# Editing a minibinder against a DUF2059 protein

The target was the DUF2059 domain-containing protein from *Marinicella litoralis*.

Target sequence: MRMNWFVLLLVFMLGDVADAENIEQKRVLAEKLVALMDTESMMDGIYNQVNQLTDSFSNDAGFSEAQLAIKEKYMQKISDLMKTEMGWQKFKEPTIAIYTKHFTQSELQGMVDFYQSDVGQSMVKKLPDAMAESFQQIQPIMMDVMPKIQKLSREMADEMFDNKN

Starting binder: SELISELLDELETLVDKVEKEIKKSNSKKAKQKKKVVKRIKKVIDAMKAINDSDDSSMFSQRTMTILIIQLRLILHIILVEVEDDND

The predicted pose of the binder on its target:
Amino acid sequence: MRMNWFVLLLVFMLGDVADAENIEQKRVLAEKLVALMDTESMMDGIYNQVNQLTDSFSNDAGFSEAQLAIKEKYMQKISDLMKTEMGWQKFKEPTIAIYTKHFTQSELQGMVDFYQSDVGQSMVKKLPDAMAESFQQIQPIMMDVMPKIQKLSREMADEMFDNKN
Amino acid sequence: SELISELLDELETLVDKVEKEIKKSNSKKAKQKKKVVKRIKKVIDAMKAINDSDDSSMFSQRTMTILIIQLRLILHIILVEVEDDND
Repeated sequence: MRMNWFVLLLVFMLGDVADAENIEQKRVLAEKLVALMDTESMMDGIYNQVNQLTDSFSNDAGFSEAQLAIKEKYMQKISDLMKTEMGWQKFKEPTIAIYTKHFTQSELQGMVDFYQSDVGQSMVKKLPDAMAESFQQIQPIMMDVMPKIQKLSREMADEMFDNKN
Repeated sequence: SELISELLDELETLVDKVEKEIKKSNSKKAKQKKKVVKRIKKVIDAMKAINDSDDSSMFSQRTMTILIIQLRLILHIILVEVEDDND
């Protein structure tokens, strides 16, 4: 078997072309994946999730209908500001780059196939509400646990001081 | 995140200001608001613990930011009402 300079050079050049094509194919898949995830709808879900968590604070503080209306008005103004300053258009390219960096082409294709499926589309639609319910279940537990941890940290510091003396 | 740490510190300063005004009154309304502010402090402490961990997902930071904003608006409404009641 005889191999010459031109065959070795072609093998090198084909490798470079394959690497460049792989990166571009990953970018195309990552762009499609990000569009399928409907990230703007997910941001709206975050706003609704937080509103559900904080409504009890407003009600328990005895806010009037006028006070609730003012709160909602300013929450909407802030939401609009965040959409213009931190909206999908500013987020899209960095997110595509992140997915291209962290996932293989095969993984990106699998994710695209999943999100295009009926189950994937159903998940995108329903997940924000399910996450909001999960967060409501966890919040009171977290609120109770953190002071206990802080108390244990203070007790440890006191014990260390006593052992020093 | 350092940015979230700064936002939480500012929120604690606002809580302290609200608590100071609430202490000026023994009214039923003031006691009701005191209970709410105490619960808000626990939520702030929970967010500080989450932010101090290395769990700094983009989703988690966005949720904390929006929650901080909501709590800030609630505390400002409480503060204005308590200041008016103390006048």

Every structure and change in binding described here was predicted, not measured.

## 1. V36L and D45W

On binder helix 2, Val36 rested against target Phe57, Asp60 and Ala61, while Asp45 grazed target Met146 and Gln150. Enlarging both gave a far poorer predicted binder than the starting design, which remained the baseline. No reliable complex emerged, so crowding was only a possible cause.

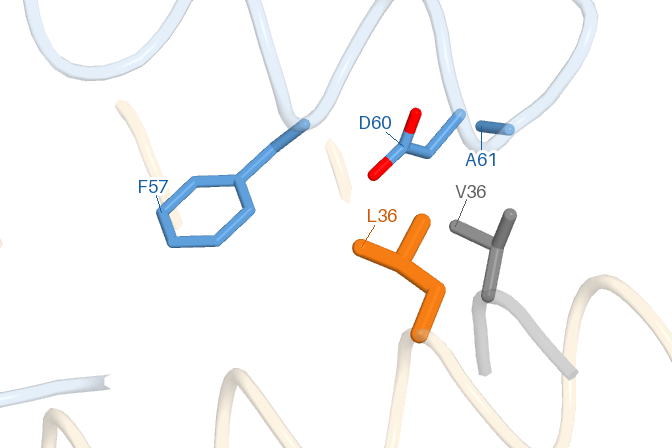
V36L beside target Phe57, Asp60 and Ala61, with the old side chain gray, the new one orange and target residues blue. In every panel, a dashed line is a polar contact in that particular model; a bond that most other predictions lack is treated as absent in the text.

## 2. Q32R, A46I and I74V

Binder Gln32 hydrogen-bonded to the backbone of target Asp60, Ala46 brushed target Met142 and Met146, and Ile74, on helix 3, met target Thr54, Phe63 and Lys71. Predicted binding hardly moved, and the baseline stood. Arg32 added a backbone bond to target Asn59 and Ile46 settled against the methionines, but Val74 lost target Thr54. Gains and losses may have cancelled.

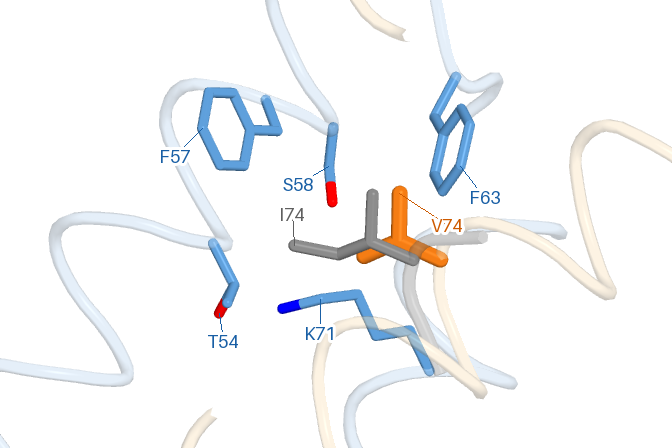
I74V near target Thr54, Phe63 and Lys71.

## 3. K33R, K42L and E81K

Binder Lys33 bonded to the backbone of target Ala61, Lys42 lay against target Met143, and Glu81 hydrogen-bonded to target Gln67. Together the edits were expected to hurt badly and were discarded. Without a dependable modelled complex, the charge reversal at position 81 was just one suspect.

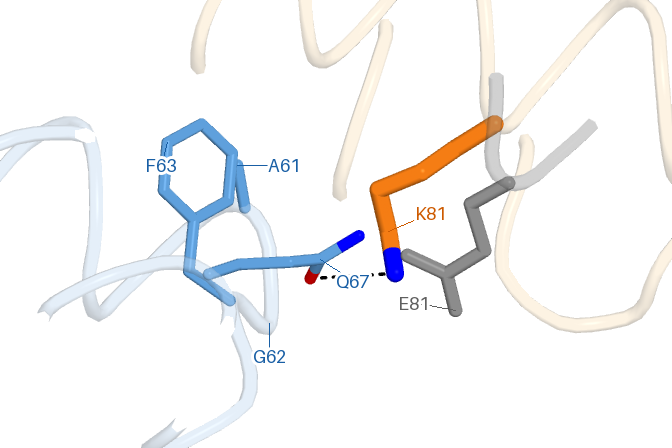
E81K near target Phe63 and Gln67.

## 4. K42Q, V43Y and R62W

On binder helix 2, Lys42 and Val43 shared target Met143, with Val43 also touching target Phe57. On helix 3, Arg62 met target Met43. This candidate was a better predicted binder and became the baseline.

Gln42 and Tyr43 both hydrogen-bonded to target Gln139, and the tyrosine lay against target Leu53 and Phe57. Trp62 spanned target Met43, Ile46 and Met82. Broad aromatic rings probably suited these nonpolar surfaces, although no edit was tested alone.

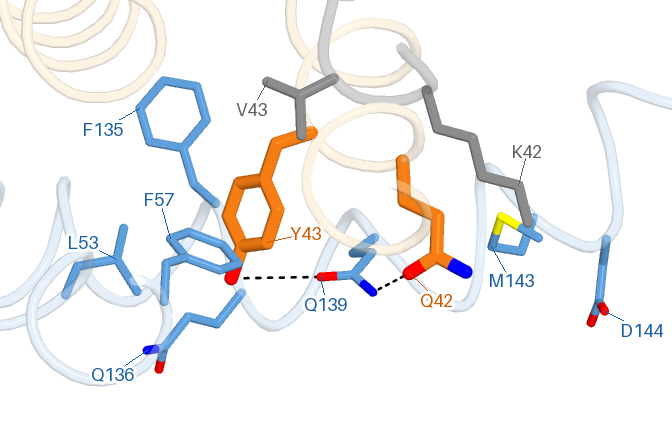
V43Y and K42Q among target Leu53, Phe57, Gln139 and Met143.

## 5. Q42Y and S57I

Binder Gln42 engaged target Gln139 and Met143, whereas Ser57, in a binder loop, had no lasting partner. The edits made little predicted difference and were not kept. Tyr42 retained only the methionine contact and Ile57 found none, suggesting that the hydrogen bond from position 42 was dispensable.

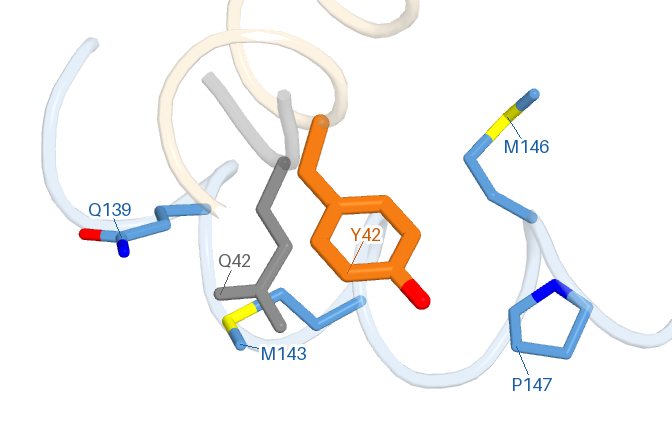
Q42Y beside target Gln139 and Met143.

## 6. R39W, T65I and E81Q

Binder Arg39 touched target Phe57, bonded to target Ser56 and formed a salt bridge with target Asp60. Thr65 skimmed target Met82, and Glu81 bonded to target Gln67. A poorer predicted binder resulted, leaving the baseline in place.

Ile65 stayed peripheral and Gln81 gained contacts, but Trp39 kept only target Phe57, and binder Gln32 and Lys33 lost their backbone bonds. A loosened hold around target Asp60 was a plausible cause.

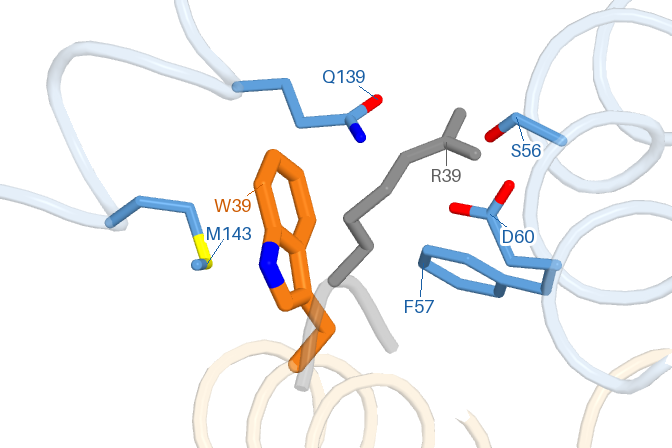
R39W near target Ser56, Phe57 and Asp60.

## 7. V36L, F59Y and I74Q

Binder Val36 covered target Phe57, Asp60 and Ala61; Phe59 met target Met42, Ile46 and Met131; Ile74 touched target Phe63 and Lys71. The combination was expected to hurt and was dropped. Leu36 traded target Asp60 for Phe63, Tyr59 held only target Met131, and Gln74 bonded to target Ser58 and the Thr54 backbone. These bonds perhaps failed to repay lost nonpolar packing, including that of binder Ile40 and Trp62.

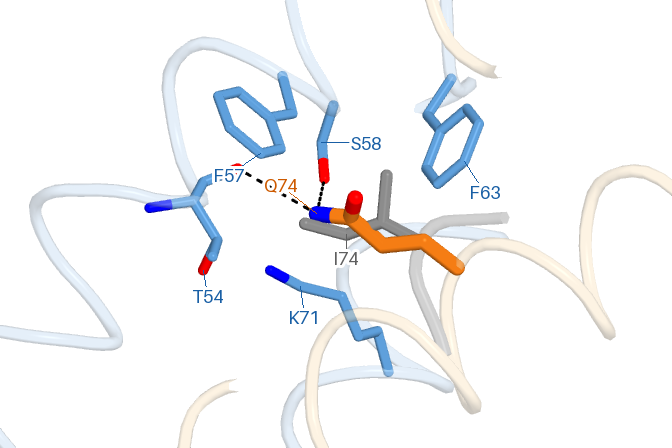
I74Q among target Thr54, Phe57, Ser58 and Phe63.

## 8. F59L and L73V

Both edits shrank side chains on binder helix 3, where Phe59 touched target Met42, Ile46 and Met131, and Leu73 touched target Met75 and Ile78. The pair was expected to help and entered the baseline.

Leu59 gave up target Met131 and Val73 gave up target Ile78. However, binder Met58 and Trp62 now reached target Phe91, and Trp62 bonded to the backbone of target Met86. Less bulk may have let the helix seat better.

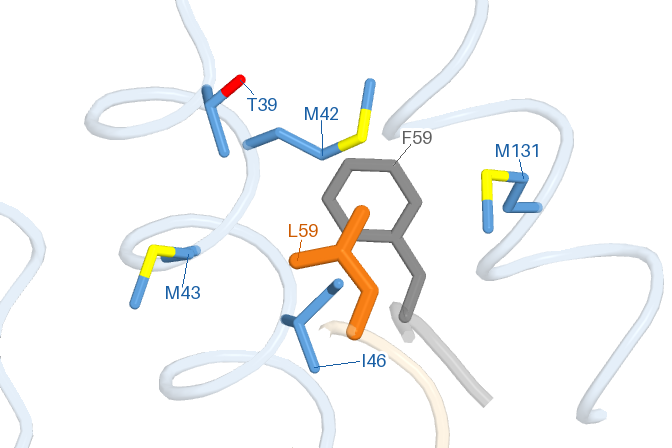
F59L near target Met42, Ile46 and Met131.

## 9. K33R and E81L

Binder Lys33 and Glu81 hydrogen-bonded to the target's Ala61 backbone and Gln67, respectively. Replacing them made a poorer predicted binder, which was set aside. Arg33 only brushed its partner, and Leu81 leaned on target Phe63 and Gln67. The added packing apparently could not replace the hydrogen bonds.

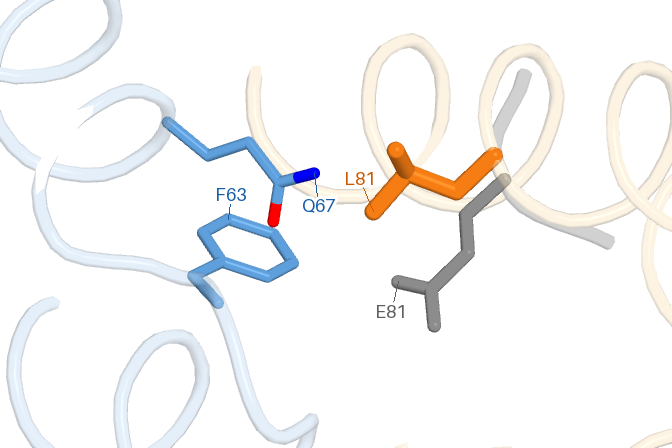
E81L beside target Phe63 and Gln67.

## 10. I40R, Y43Q and V73F

Binder Ile40 and Tyr43 shared target Phe57, the tyrosine also reaching target Leu53, Phe135 and Gln139. Val73 met target Met75. Predicted binding fell sharply, and the baseline held.

Gln43 touched only target Phe57 and Met143, Arg40 brought a charged side chain against that phenylalanine, and Phe73 spread across target Lys71, Tyr74, Met75 and Ile78. Polarity in a greasy patch, excess bulk, or both could have been responsible.

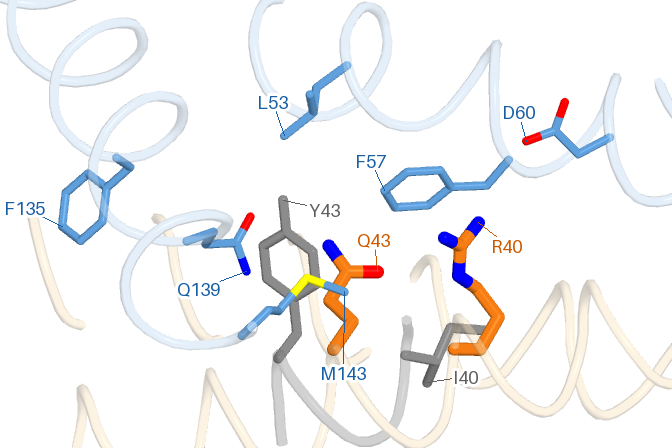
Y43Q and I40R near target Leu53, Phe57 and Gln139.

## 11. Q32R, I69L and I74V

Binder Gln32 bonded to the backbone of target Asp60, Ile69 touched target Ile78, and Ile74 lay against target Thr54 and Phe57. The candidate, a better predicted binder, took over as the baseline.

Arg32 also bonded to the backbone of target Asn59, Leu69 kept its partner, and Val74 made only glancing contacts. Q32R and I74V had brought no net gain in candidate 2, so the accompanying edits or altered baseline probably mattered.

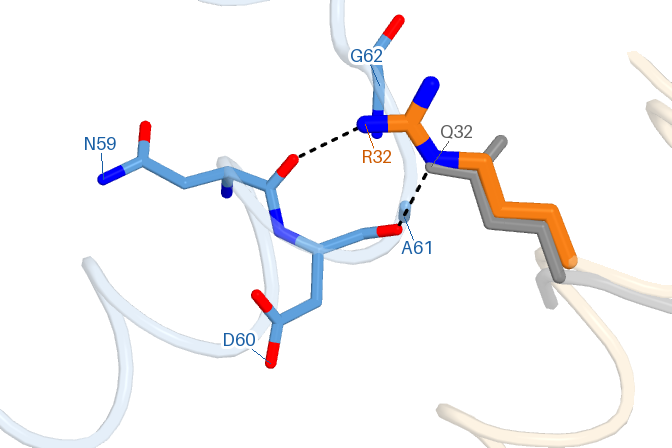
Q32R beside target Asn59, Asp60 and Ala61.

## 12. R32G and Q42E

Binder Arg32 held the target backbone at Asn59 and Asp60, while Gln42 now only grazed target Met143 and Pro147. The expected effect was neutral, and neither edit was kept. Gly32 lost the backbone bonds, and Glu42 bonded to target Gln139. Either this compensated or the arginine contributed little.

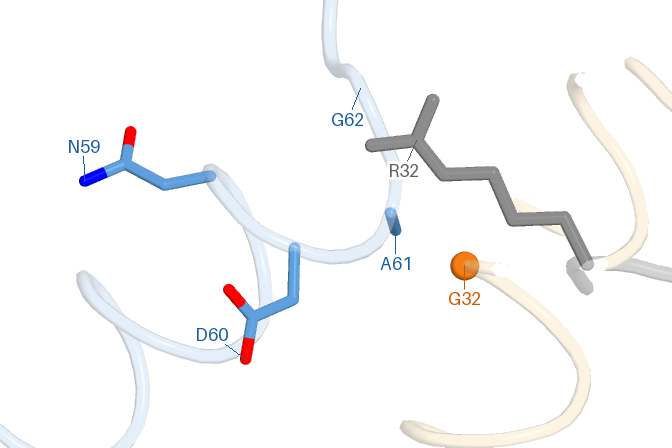
R32G near target Asn59, Asp60 and Ala61.

## 13. R32E and R39Q

Both binder arginines engaged target Asp60, Arg32 at its backbone and Arg39 through a salt bridge. Predicted binding stayed level, with no change of baseline. Glu32 scarcely reached the aspartate, and Gln39 kept only target Phe57. The salt bridge thus seemed optional, and its loss alone was unlikely to explain candidate 6.

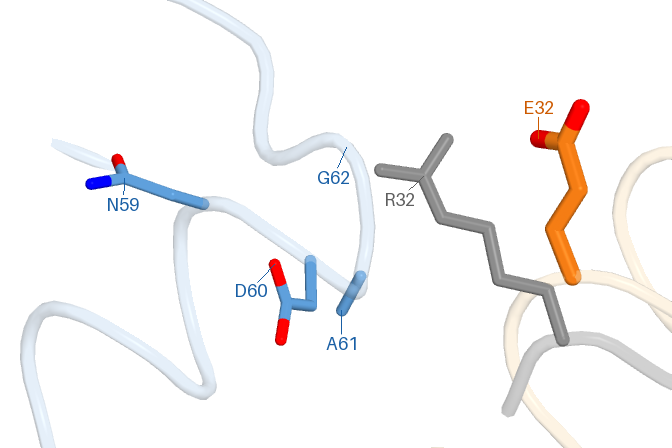
R32E beside target Asn59 and Asp60.

## 14. R39K, D45A and V80A

Binder Arg39 met target Phe57 and Asp60, Asp45 skimmed target Met146 and Gln150, and Val80 had no regular partner. This comparable predicted binder did not displace the baseline. Lys39 preserved the packing and salt bridge, and the alanines made little or no contact, which probably explained the tolerance.

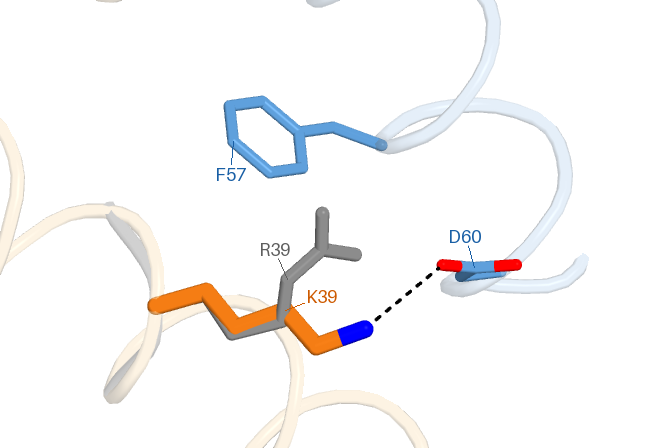
R39K near target Phe57 and Asp60, with the old binder laid onto the new pose.

## 15. L59Y, L71V and V74A

Along binder helix 3, Leu59 touched target Ile46, Leu71 touched target Phe57, and Val74 sat loosely near target Thr54 and Phe63. These edits were expected to hurt and went no further.

Val71 kept its partner and Ala74 made scant contact. Tyr59 reached target Met131 and the Ala132 backbone, but binder Met58 lost target Phe91, and Trp62 lost its bond to target Met86. Restoring a ring may have partly undone the seating seen in candidate 8.

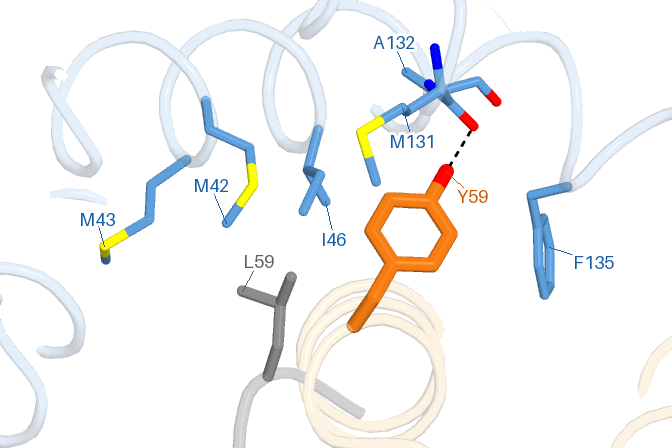
L59Y among target Ile46, Met131 and Ala132.

## 16. R32I, I78Y and E81Y

Binder Arg32 bonded to target Asn59 and Asp60, Ile78 rested on target Phe63, and Glu81 bonded to target Gln67. The result was a much poorer predicted binder, and the baseline stayed. Both tyrosines found packing partners, but the hydrogen bonds from binder positions 32, 33 and 81 vanished. Since position 32 had tolerated glycine and glutamate, the bulky tyrosines were the likelier cause.

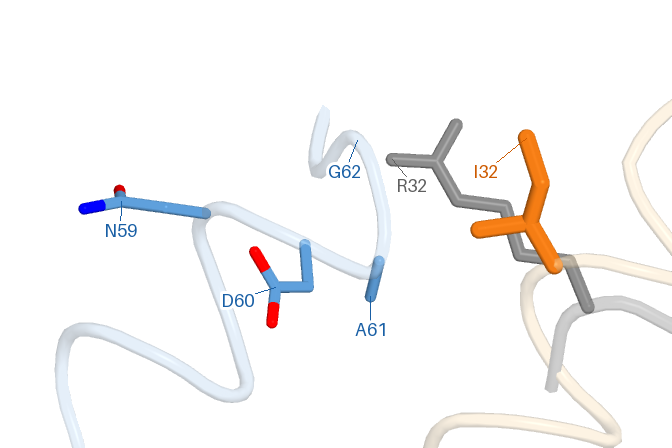
R32I near target Asn59, Asp60 and Ala61.

## 17. I50V, L69M and Q70R

Binder Ile50 lacked a stable contact, Leu69 met target Ile78, and Gln70 hydrogen-bonded to target Asn51 and Thr54. Expected neither to help nor to hurt, the edits were left out. Val50 stayed free, Met69 added target Met82, and Arg70 kept the bonds while forming a salt bridge with target Asp55. The cost of stripping water from those charges may have offset the gain.

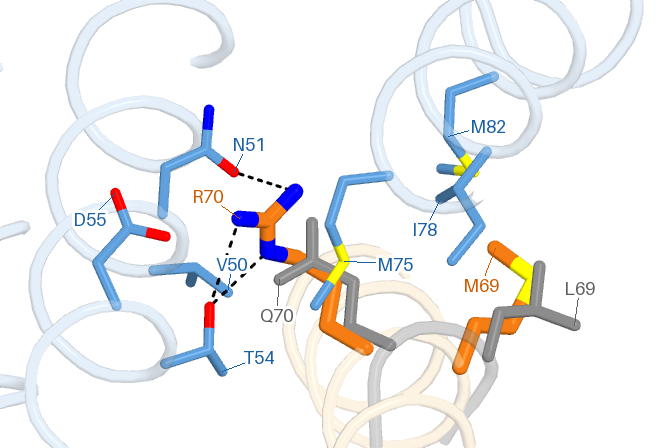
Q70R and L69M among target Asn51, Thr54, Asp55, Ile78 and Met82.

## The resulting design

Candidate 11 was the best overall, a far better predicted binder than the start, with a confidently modelled interface. It carried Q32R, K42Q, V43Y, F59L, R62W, I69L, L73V and I74V.

Final binder: SELISELLDELETLVDKVEKEIKKSNSKKAKRKKKVVKRIKQYIDAMKAINDSDDSSMLSQWTMTILILQLRVVLHIILVEVEDDND

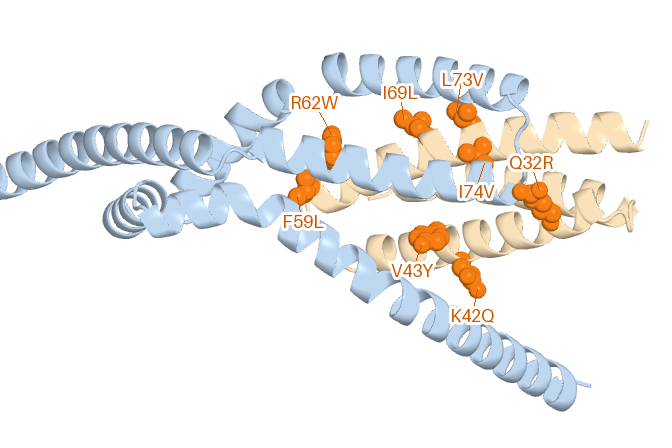
The final complex, with the target pale blue, the binder pale orange and side chains that differ from the start as orange spheres.

## What the predictions favored

Because edits came in groups, preferences at single positions remained inferences. The predictions favored a largely nonpolar face on binder helices 2 and 3. Val36, Ile40, Tyr43 and Leu71 surrounded target Phe57, with the tyrosine also bonding to target Gln139. Binder Trp62 covered target Met43, Ile46, Met82, Met86 and Phe91. Modest aliphatic side chains suited binder positions 59, 69, 73, 74 and 78.

Hydrogen bonds complemented this packing: binder Lys33 to the target's Ala61 backbone, Gln70 to target Asn51 and Thr54, and Glu81 to target Gln67. Binder positions 32, 39 and 42 accepted varied side chains.

The predictions disfavored every candidate that replaced binder Glu81 or introduced Arg33, Leu36 or Tyr59. Single candidates also cautioned against polar replacements at binder positions 40 and 43, and against aromatic bulk at 39, 45, 73 and 78.